The starting design is a nanobody that sits against a mostly helical face of the plasmid stabilization system protein ParE from Chitinophagaceae. Nothing here is measured: all structures and effects on binding are computational predictions.

The target sequence is: MAYKIIYKKRFQKRLFKLLDYLKSAWGEEVADEFIIRLQKRLQTLSKQPYIGAPSSVIKPVRSILITKHNRLYYRIKDDTIEVLNMYDTRRHPRKSIYL

The starting nanobody sequence is: DVQLVESGGGSVQAGGSLRLSCAASGKTDDIFAMGWFRQAPGKEREGVAAGWTRTSKTYYADSVKGRFTVSLDNAENTVYLQMNSLKPEDTALYYCAAAVNFNTEVLNPRIYSYWGQGTQVTVSS

Backbone model:
């Protein structure tokens, strides 16, 4: 059975900022491709919640790539996946990996 | 703190067309999706068509694909529903809705926080 997914405010804020950036810098088609890929990754995650790489720093946190440049961070709590944040893999490898 | 005003409903014979519109006002910056939902007497409210405010991707119920087109005018915070080849089974109260908490299930009414009062669409045979 699929896990329920909830999305934290910090993730929502970063997603909105990224989509606005992609649309303005690269066009609507790039933003469309990103949201489609995000939907596919989240659908997979809901059925296979443990596929993400475990964090060596914060035990309950796991991550998966949405694209090679964007990594989604989440944790599993009971039957629920909590999507915590999203980071650019090139710009913040050692900063704020927690939220 | 988001208000939605629908217009464009009415009565039409089968095969006809109608265009619905819905303007959002208030604190609209957080709206990530807008959509159209409908409820026929004795039935549950169902998703008809929806789209994201920050992309051009749109989604449709199987029963309306090819006949209905949703479009968003982000500059005006307005969503439209062009309804063509209308059938008697399309008769329902149509609602505009806006979602402010991200979720990918954009045709699921449960993710929507703000709702219009509804506009009646009646399709006679």
């Amino acid at each position: 059975m699929a896990y329920k997914i909830i999305y934290k405010k910090r993730f929502q804020k970063r997603l909105f900022k990224l989509l606005d950036y992609l649309k303005s810098a690269w066009g609507e088609e790039v933003a469309d491709e990103f949201i489609i890929r995000l939907q596919k990754r989240l659908q997979t995650l809901s059925k296979q919640p443990y596929i993400g790489a475990p964090s060596s720093v914060i035990k309950p946190v796991r991550s998966i790539l949405i694209t090679k440049h964007n990594r989604l961070y989440y944790r599993i709590k009971d039957d629920t996946i909590e999507v915590l944040n999203m980071y650019d893999t090139r710009r913040h490898p050692r900063k704020s990996i927690y939220l | 703190d988001v208000q939605l005003v629908e217009s464009g409903g009415g009565s039409v014979q089968a095969g006809g067309s109608l265009r619905l519109s819905c303007a959002a006002s208030g604190k609209t910056d957080d709206i990530f999706a807008m959509g159209w939902f409908r409820q026929a007497p004795g039935k549950e409210r169902e998703g008809v068509a929806a789209g994201w405010t920050r992309t051009s991707k749109t989604y449709y119920a199987d029963s309306v694909k090819g006949r209905f087109t949703v479009s968003l005018d982000n500059a005006e915070n307005t969503v439209y529903l062009q309804m063509n080849s209308l059938k008697p089974e399309d008769t329902a109260l149509y609602y505009c809705a806006a979602a402010v908490n991200f979720n990918t299930e954009v045709l699921n009414p449960r993710i929507y926080s703000y709702w219009g009062q509804g506009t009646q669409v009646t399709v006679s045979s």

Residues are numbered sequentially along each chain, not by an antibody scheme. From CDR1, binder F32 rests on target F16. CDR2 spreads across the target from F16 and L19 to D32, I35 and Q39. In CDR3, binder F102 lies among target Y7, F11, Q12 and L15, while binder T104 meets target Q39. Each mutant is compared with the parent, meaning the best design up to that point.

The first mutant, R54W, replaces a CDR2 arginine that lies against target F16 and L19 and forms a salt bridge with D20. Computed binding goes down sharply. The tryptophan keeps the nonpolar contacts and trades the salt bridge for a backbone hydrogen bond to target K23. Its bulky indole may fit poorly here, although the contacts do not establish the cause.

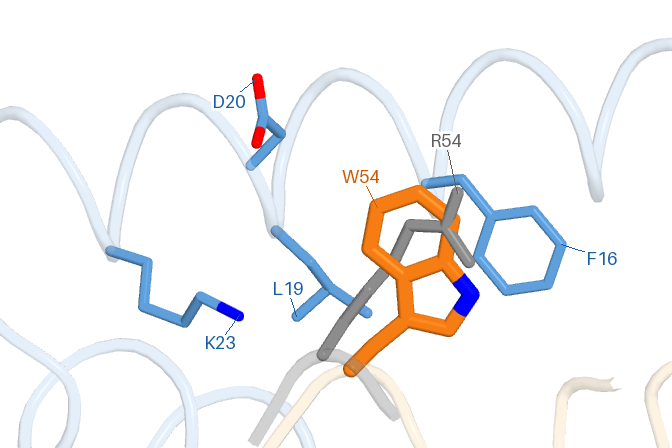
R54W beside target F16, L19, D20 and K23, with the old side chain in gray, the new one in orange and target residues in blue. In every panel, a dashed line is a polar contact in that particular model; the description keeps to bonds found in a majority of the models.

W52Y changes a CDR2 ring that rests on target I35. Computed binding holds about level, and the parent is kept. Tyrosine still touches I35 and adds a hydrogen bond to target Q39, but binder Y59 stops packing against that glutamine, so gain and loss may cancel.

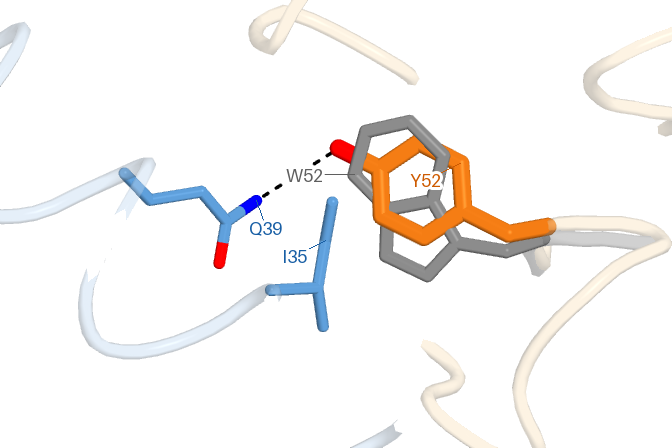
W52Y with target I35 and Q39.

In F32A/T55E/S56R/F102W, the aromatic residues facing target F16 and the patch around F11 change along with T55, which touches target L19, A31, D32 and I35, and S56, which hydrogen bonds to D32. Computed binding falls steeply. R56 gains salt bridges to target E28 and D32, and W102 reaches target L38 and L42, yet E55 retains only I35. A charge in nonpolar surroundings is one plausible cost, though no change is isolated.

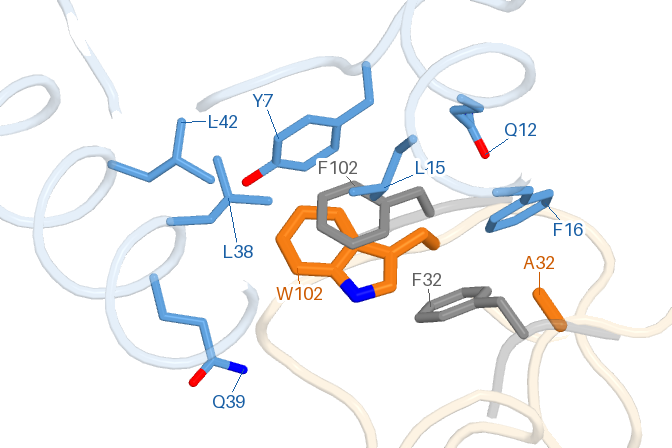
F102W and F32A among target Y7, Q12, L15, F16, L38, Q39 and L42.

W52F/T55P/S56R/Y59W alters the CDR2 residues that meet target I35, the surface around A31, D32 and Q39, respectively. The result is a large drop in computed binding. F52 and P55 preserve their predecessors' contacts, but R56 and W59 only graze the target. The lost hydrogen bonds from those two positions may contribute, as may the constraint proline puts on the loop.

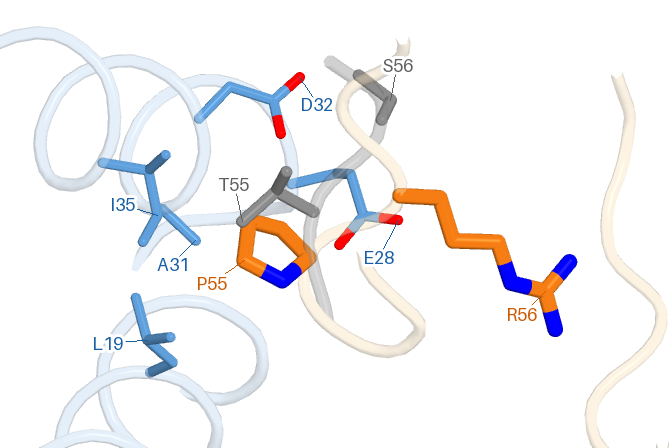
T55P and S56R near target L19, E28, A31, D32 and I35.

K57L puts leucine in place of a CDR2 lysine lying against target I36. Computed binding is essentially unchanged, and lysine stays. Leucine extends the contact to target D32 and I35, while binder Y59 loses its packing on target Q39. The positive charge appears dispensable.

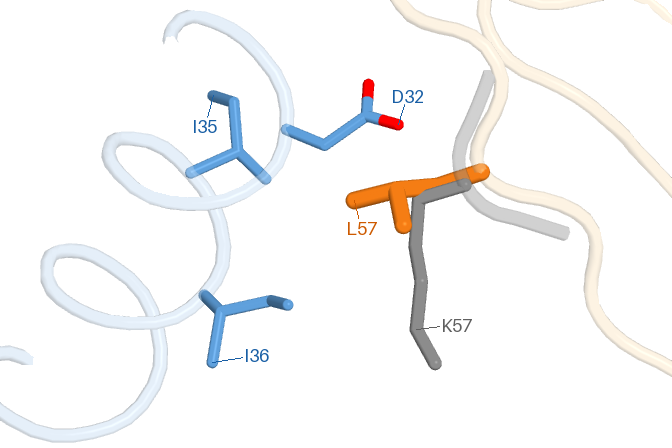
K57L with target D32, I35 and I36.

Y59P/V100A replaces the tyrosine hydrogen bonded to target Q39 and a CDR3 valine that skims target Q12. Computed binding goes down. Proline makes no lasting contact, A100 remains peripheral, and binder W52 comes away from target I35. Disturbance of CDR2 is the likelier explanation, although the changes are not separated.

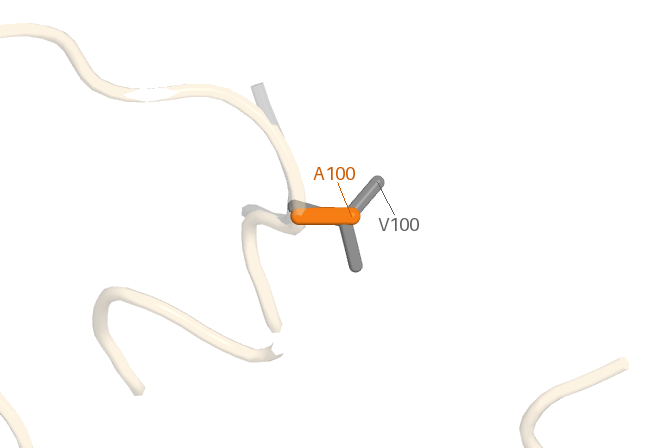
V100A, with no target residue near enough to be drawn.

F32W/S56T/T104I/R110E changes the residues touching target F16, D32 and Q39, plus a CDR3 arginine with no stable contact. Computed binding goes up, and this mutant becomes the parent. W32 covers target Q12, L15, F16 and L19 and hydrogen bonds to Q12. I104 extends to target L42, and binder F102 picks up target I35. T56 behaves as serine did, and E110 stays out of contact. Broader nonpolar burial probably helps, but the gain belongs to the set.

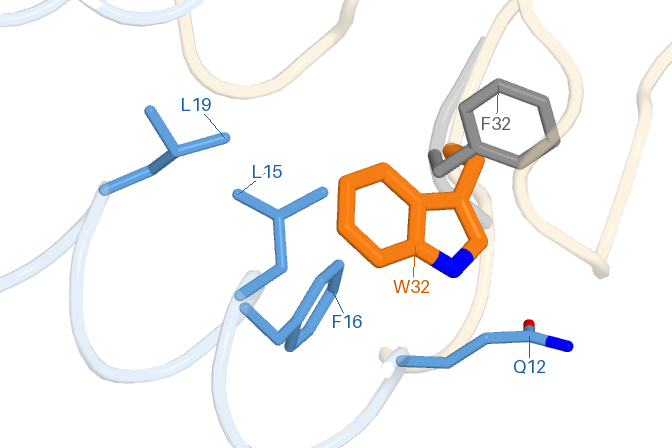
F32W against target Q12, L15, F16 and L19.

T55K/Y59K/F102G/I104V places lysines at the positions facing target A31 and Q39, removes the ring seated among target Y7, F11, L15, I35 and L38, and shortens the residue on target L42. Computed binding drops a long way. The mutant cannot be placed reliably on the target, so its contacts are unknown. Losing the ring while adding charge could plausibly undo the interface.

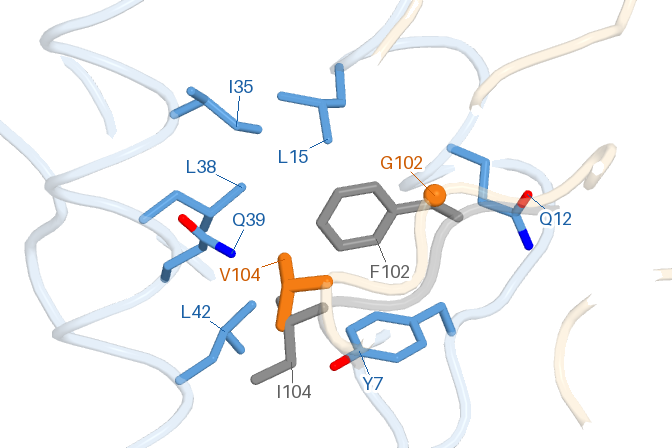
F102G and I104V, with the mutant laid onto the parent's pose, near target Y7, Q12, L15, I35, L38, Q39 and L42.

W32F/T56S/K57R/I104T restores the starting residues opposite target F16, D32 and Q39, and exchanges the lysine on target I36 for arginine. Computed binding declines. F32 touches only F16, and T104 no longer reaches target L42. A new contact between R57 and target D32 apparently fails to offset the smaller nonpolar footprint.

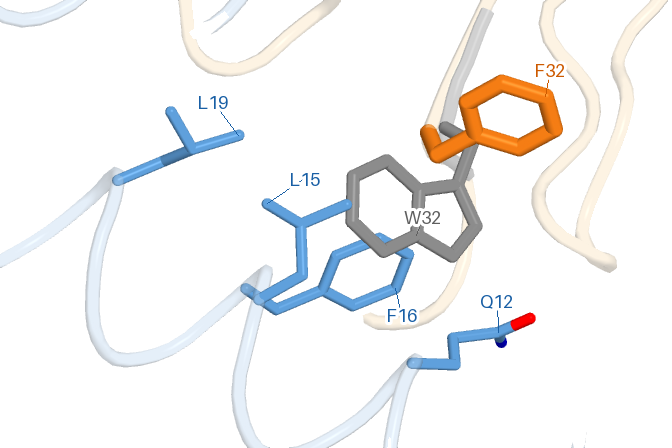
W32F with target Q12, L15, F16 and L19.

W32F/F102V shrinks both the indole spanning target Q12 to L19 and the CDR3 ring beside target F11. Here computed binding goes down markedly. F32 again keeps only target F16, while V102 holds the backbone hydrogen bond to target Q12 but loses F11, I35 and L38. Both sites are probably left underfilled.

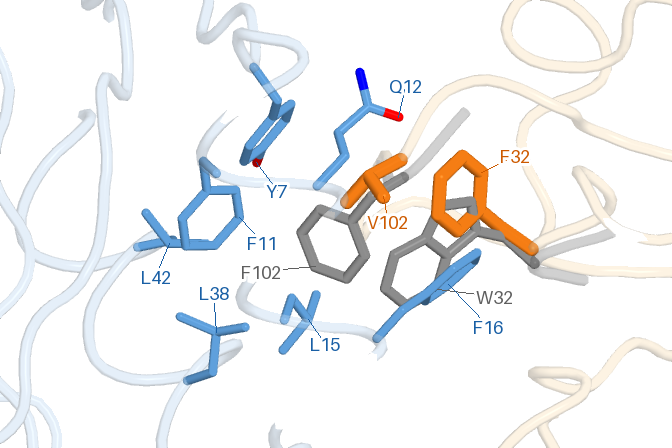
F102V and W32F among target Y7, F11, Q12, L15, F16, L38 and L42.

F102Y adds a hydroxyl to the ring that contacts target Y7, F11, Q12, L15, I35 and L38. A steep fall in computed binding follows. Tyrosine gives up I35 and L38 and touches target L42 instead. The pocket seems to lack either room or a hydrogen bonding partner for the hydroxyl, which is costly to remove from water.

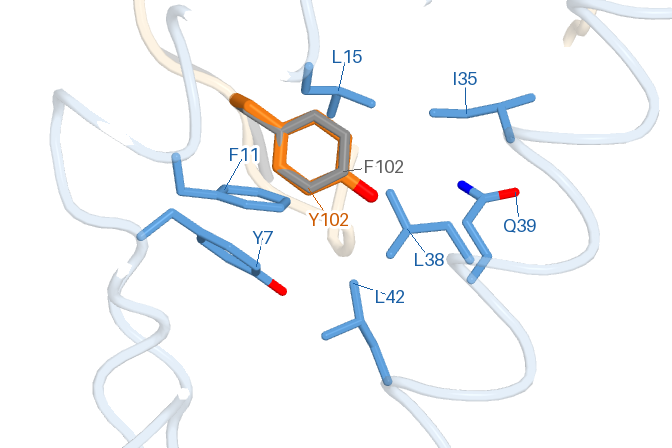
F102Y with target Y7, F11, L15, I35, L38, Q39 and L42.

R54F/K57Q neutralizes two CDR2 residues, the arginine paired with target D20 and the lysine on target I36. Computed binding hardly moves, and neither change is carried forward. F54 lies against target L19 and I35 with a backbone hydrogen bond to K23, while Q57 touches target D32 and I36. The salt bridge thus appears replaceable in this setting, suggesting that the earlier tryptophan suffers from its size or shape.

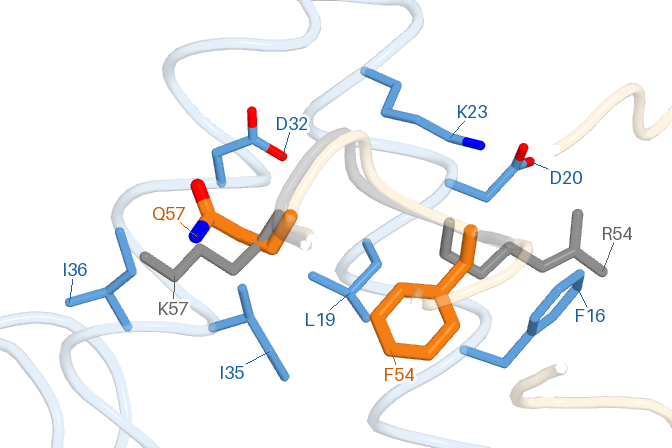
R54F and K57Q near target F16, L19, D20, K23, D32, I35 and I36.

T56S removes a methyl group from the residue that touches target E28 and hydrogen bonds to D32. There is no appreciable shift in computed binding, so threonine remains. Serine makes the same contacts, which suggests that the shared hydroxyl and backbone do the work.

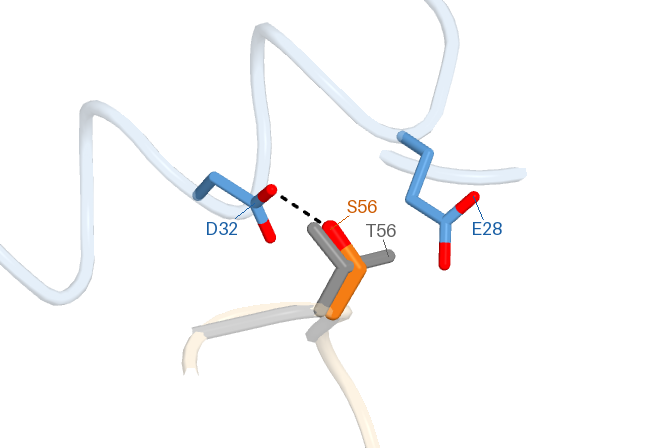
T56S beside target E28 and D32.

T55V swaps a hydroxyl for a methyl on the residue set among target L19, A31, D32 and I35. Computed binding rises, making this the new parent. Valine keeps L19, A31 and I35, and new backbone hydrogen bonds join binder K57 to target D32 and binder I104 to target Q39. A nonpolar side chain of the same shape probably suits this largely hydrophobic patch better.

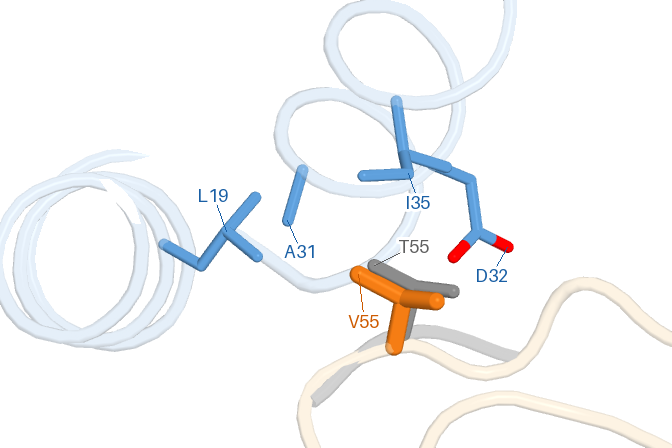
T55V among target L19, A31, D32 and I35.

W32F on its own replaces the indole that hydrogen bonds to target Q12 and covers L15, F16 and L19. It sends computed binding far down. Phenylalanine is again confined to F16. This isolates the value of the tryptophan, which likely comes from both its breadth along the helix and its ability to donate a hydrogen bond.

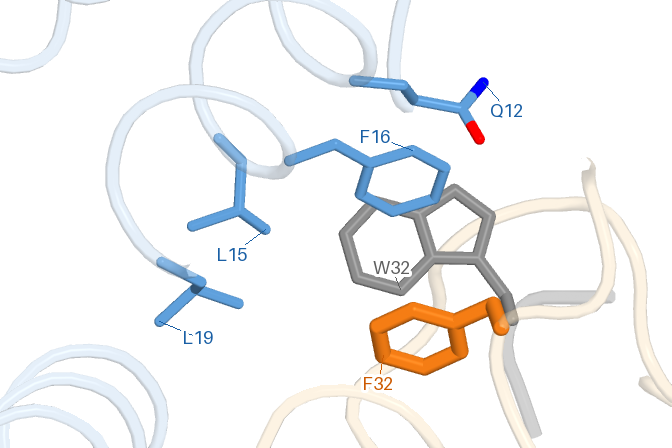
W32F beside target Q12, L15, F16 and L19.

S113N changes a CDR3 serine that has no persistent contact with the target. Computed binding stays about where it was, and the parent is retained. Asparagine also makes no lasting contact, as expected for a position outside the interface.

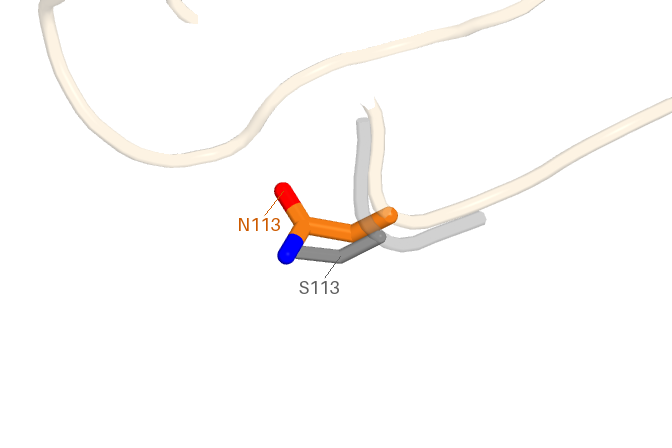
S113N, with no target residue close enough to show.

A33L/I111V enlarges a CDR1 residue and trims one in CDR3, neither of which steadily touches the target. Computed binding goes up, and both changes pass into the parent. The new residues also stay off the target, but binder W52, K57 and I104 gain packing on target Q39, D32 and Q43, respectively. An indirect adjustment of the loops is plausible, though either change could be responsible.

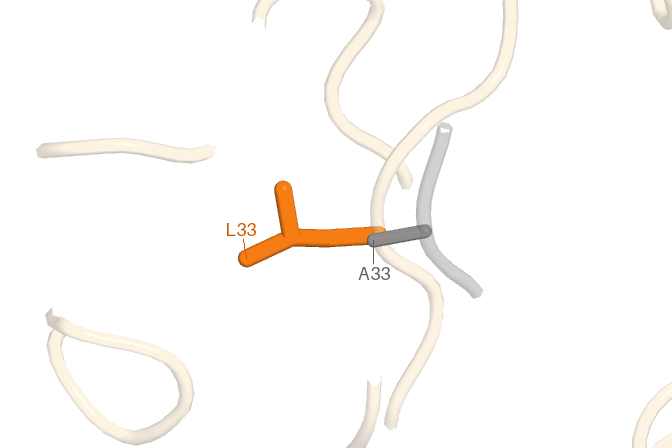
A33L, with no target residue within drawing range.

K57R/F102S/N103G/I104V alters the lysine on target D32 and I36 together with the CDR3 stretch that fills the pocket by target F11, touches Y7 and covers Q39, L42 and Q43. Computed binding falls heavily. S102 and G103 merely brush the target, and binder W32 and N101 lose their hydrogen bonds to target Q12. Removal of the phenyl ring is the likeliest cause, though the other changes may add to it.

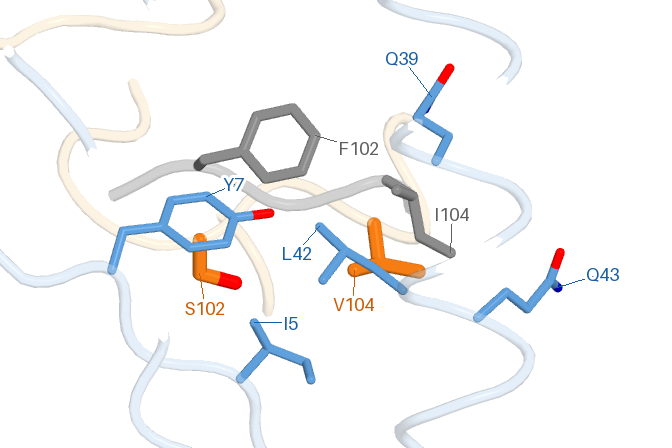
F102S and I104V, with the parent laid onto the new pose, near target I5, Y7, Q39, L42 and Q43.

The best design overall therefore carries F32W/A33L/T55V/S56T/T104I/R110E/I111V. Its computed binding is far above that of the starting design, and its interface is predicted with confidence.

Its sequence is: DVQLVESGGGSVQAGGSLRLSCAASGKTDDIWLMGWFRQAPGKEREGVAAGWTRVTKTYYADSVKGRFTVSLDNAENTVYLQMNSLKPEDTALYYCAAAVNFNIEVLNPEVYSYWGQGTQVTVSS

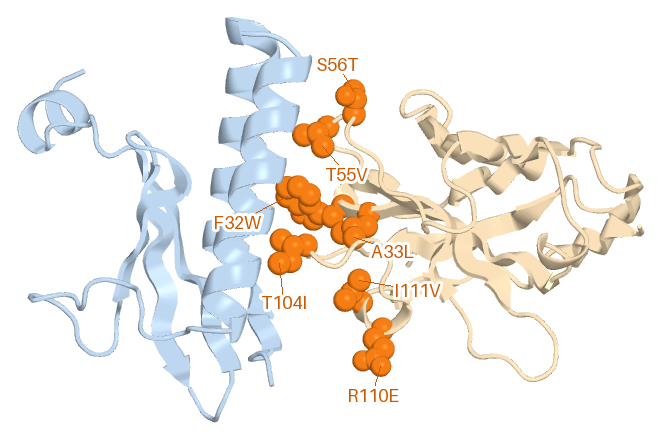
The whole final complex, with the target in pale blue, the binder in pale orange and side chains that differ from the start as orange spheres.

The predictions favor a binder that covers the nonpolar face of these helices with closely fitted side chains. Binder position 102 calls for phenylalanine among target Y7, F11, L15, I35 and L38, and position 32 for tryptophan along target Q12, L15, F16 and L19. Valine is preferred to threonine at position 55, against target L19, A31 and I35. Isoleucine at 104, beside target L42, and the supporting pair L33 and V111 are favored only as parts of combined changes.

Around this core, the modelled interface uses a small hydroxyl residue at binder position 56 for target D32, tyrosine at 59 for target Q39, and asparagine at 101 for target K9 and Q12. Binder position 52 accepts tyrosine, and 57 does not need its charge. The predictions argue against tyrosine at 102, phenylalanine at 32 and tryptophan at 54. They also disfavor every tested combination that resizes binder F102, puts a charge at 55 or replaces Y59.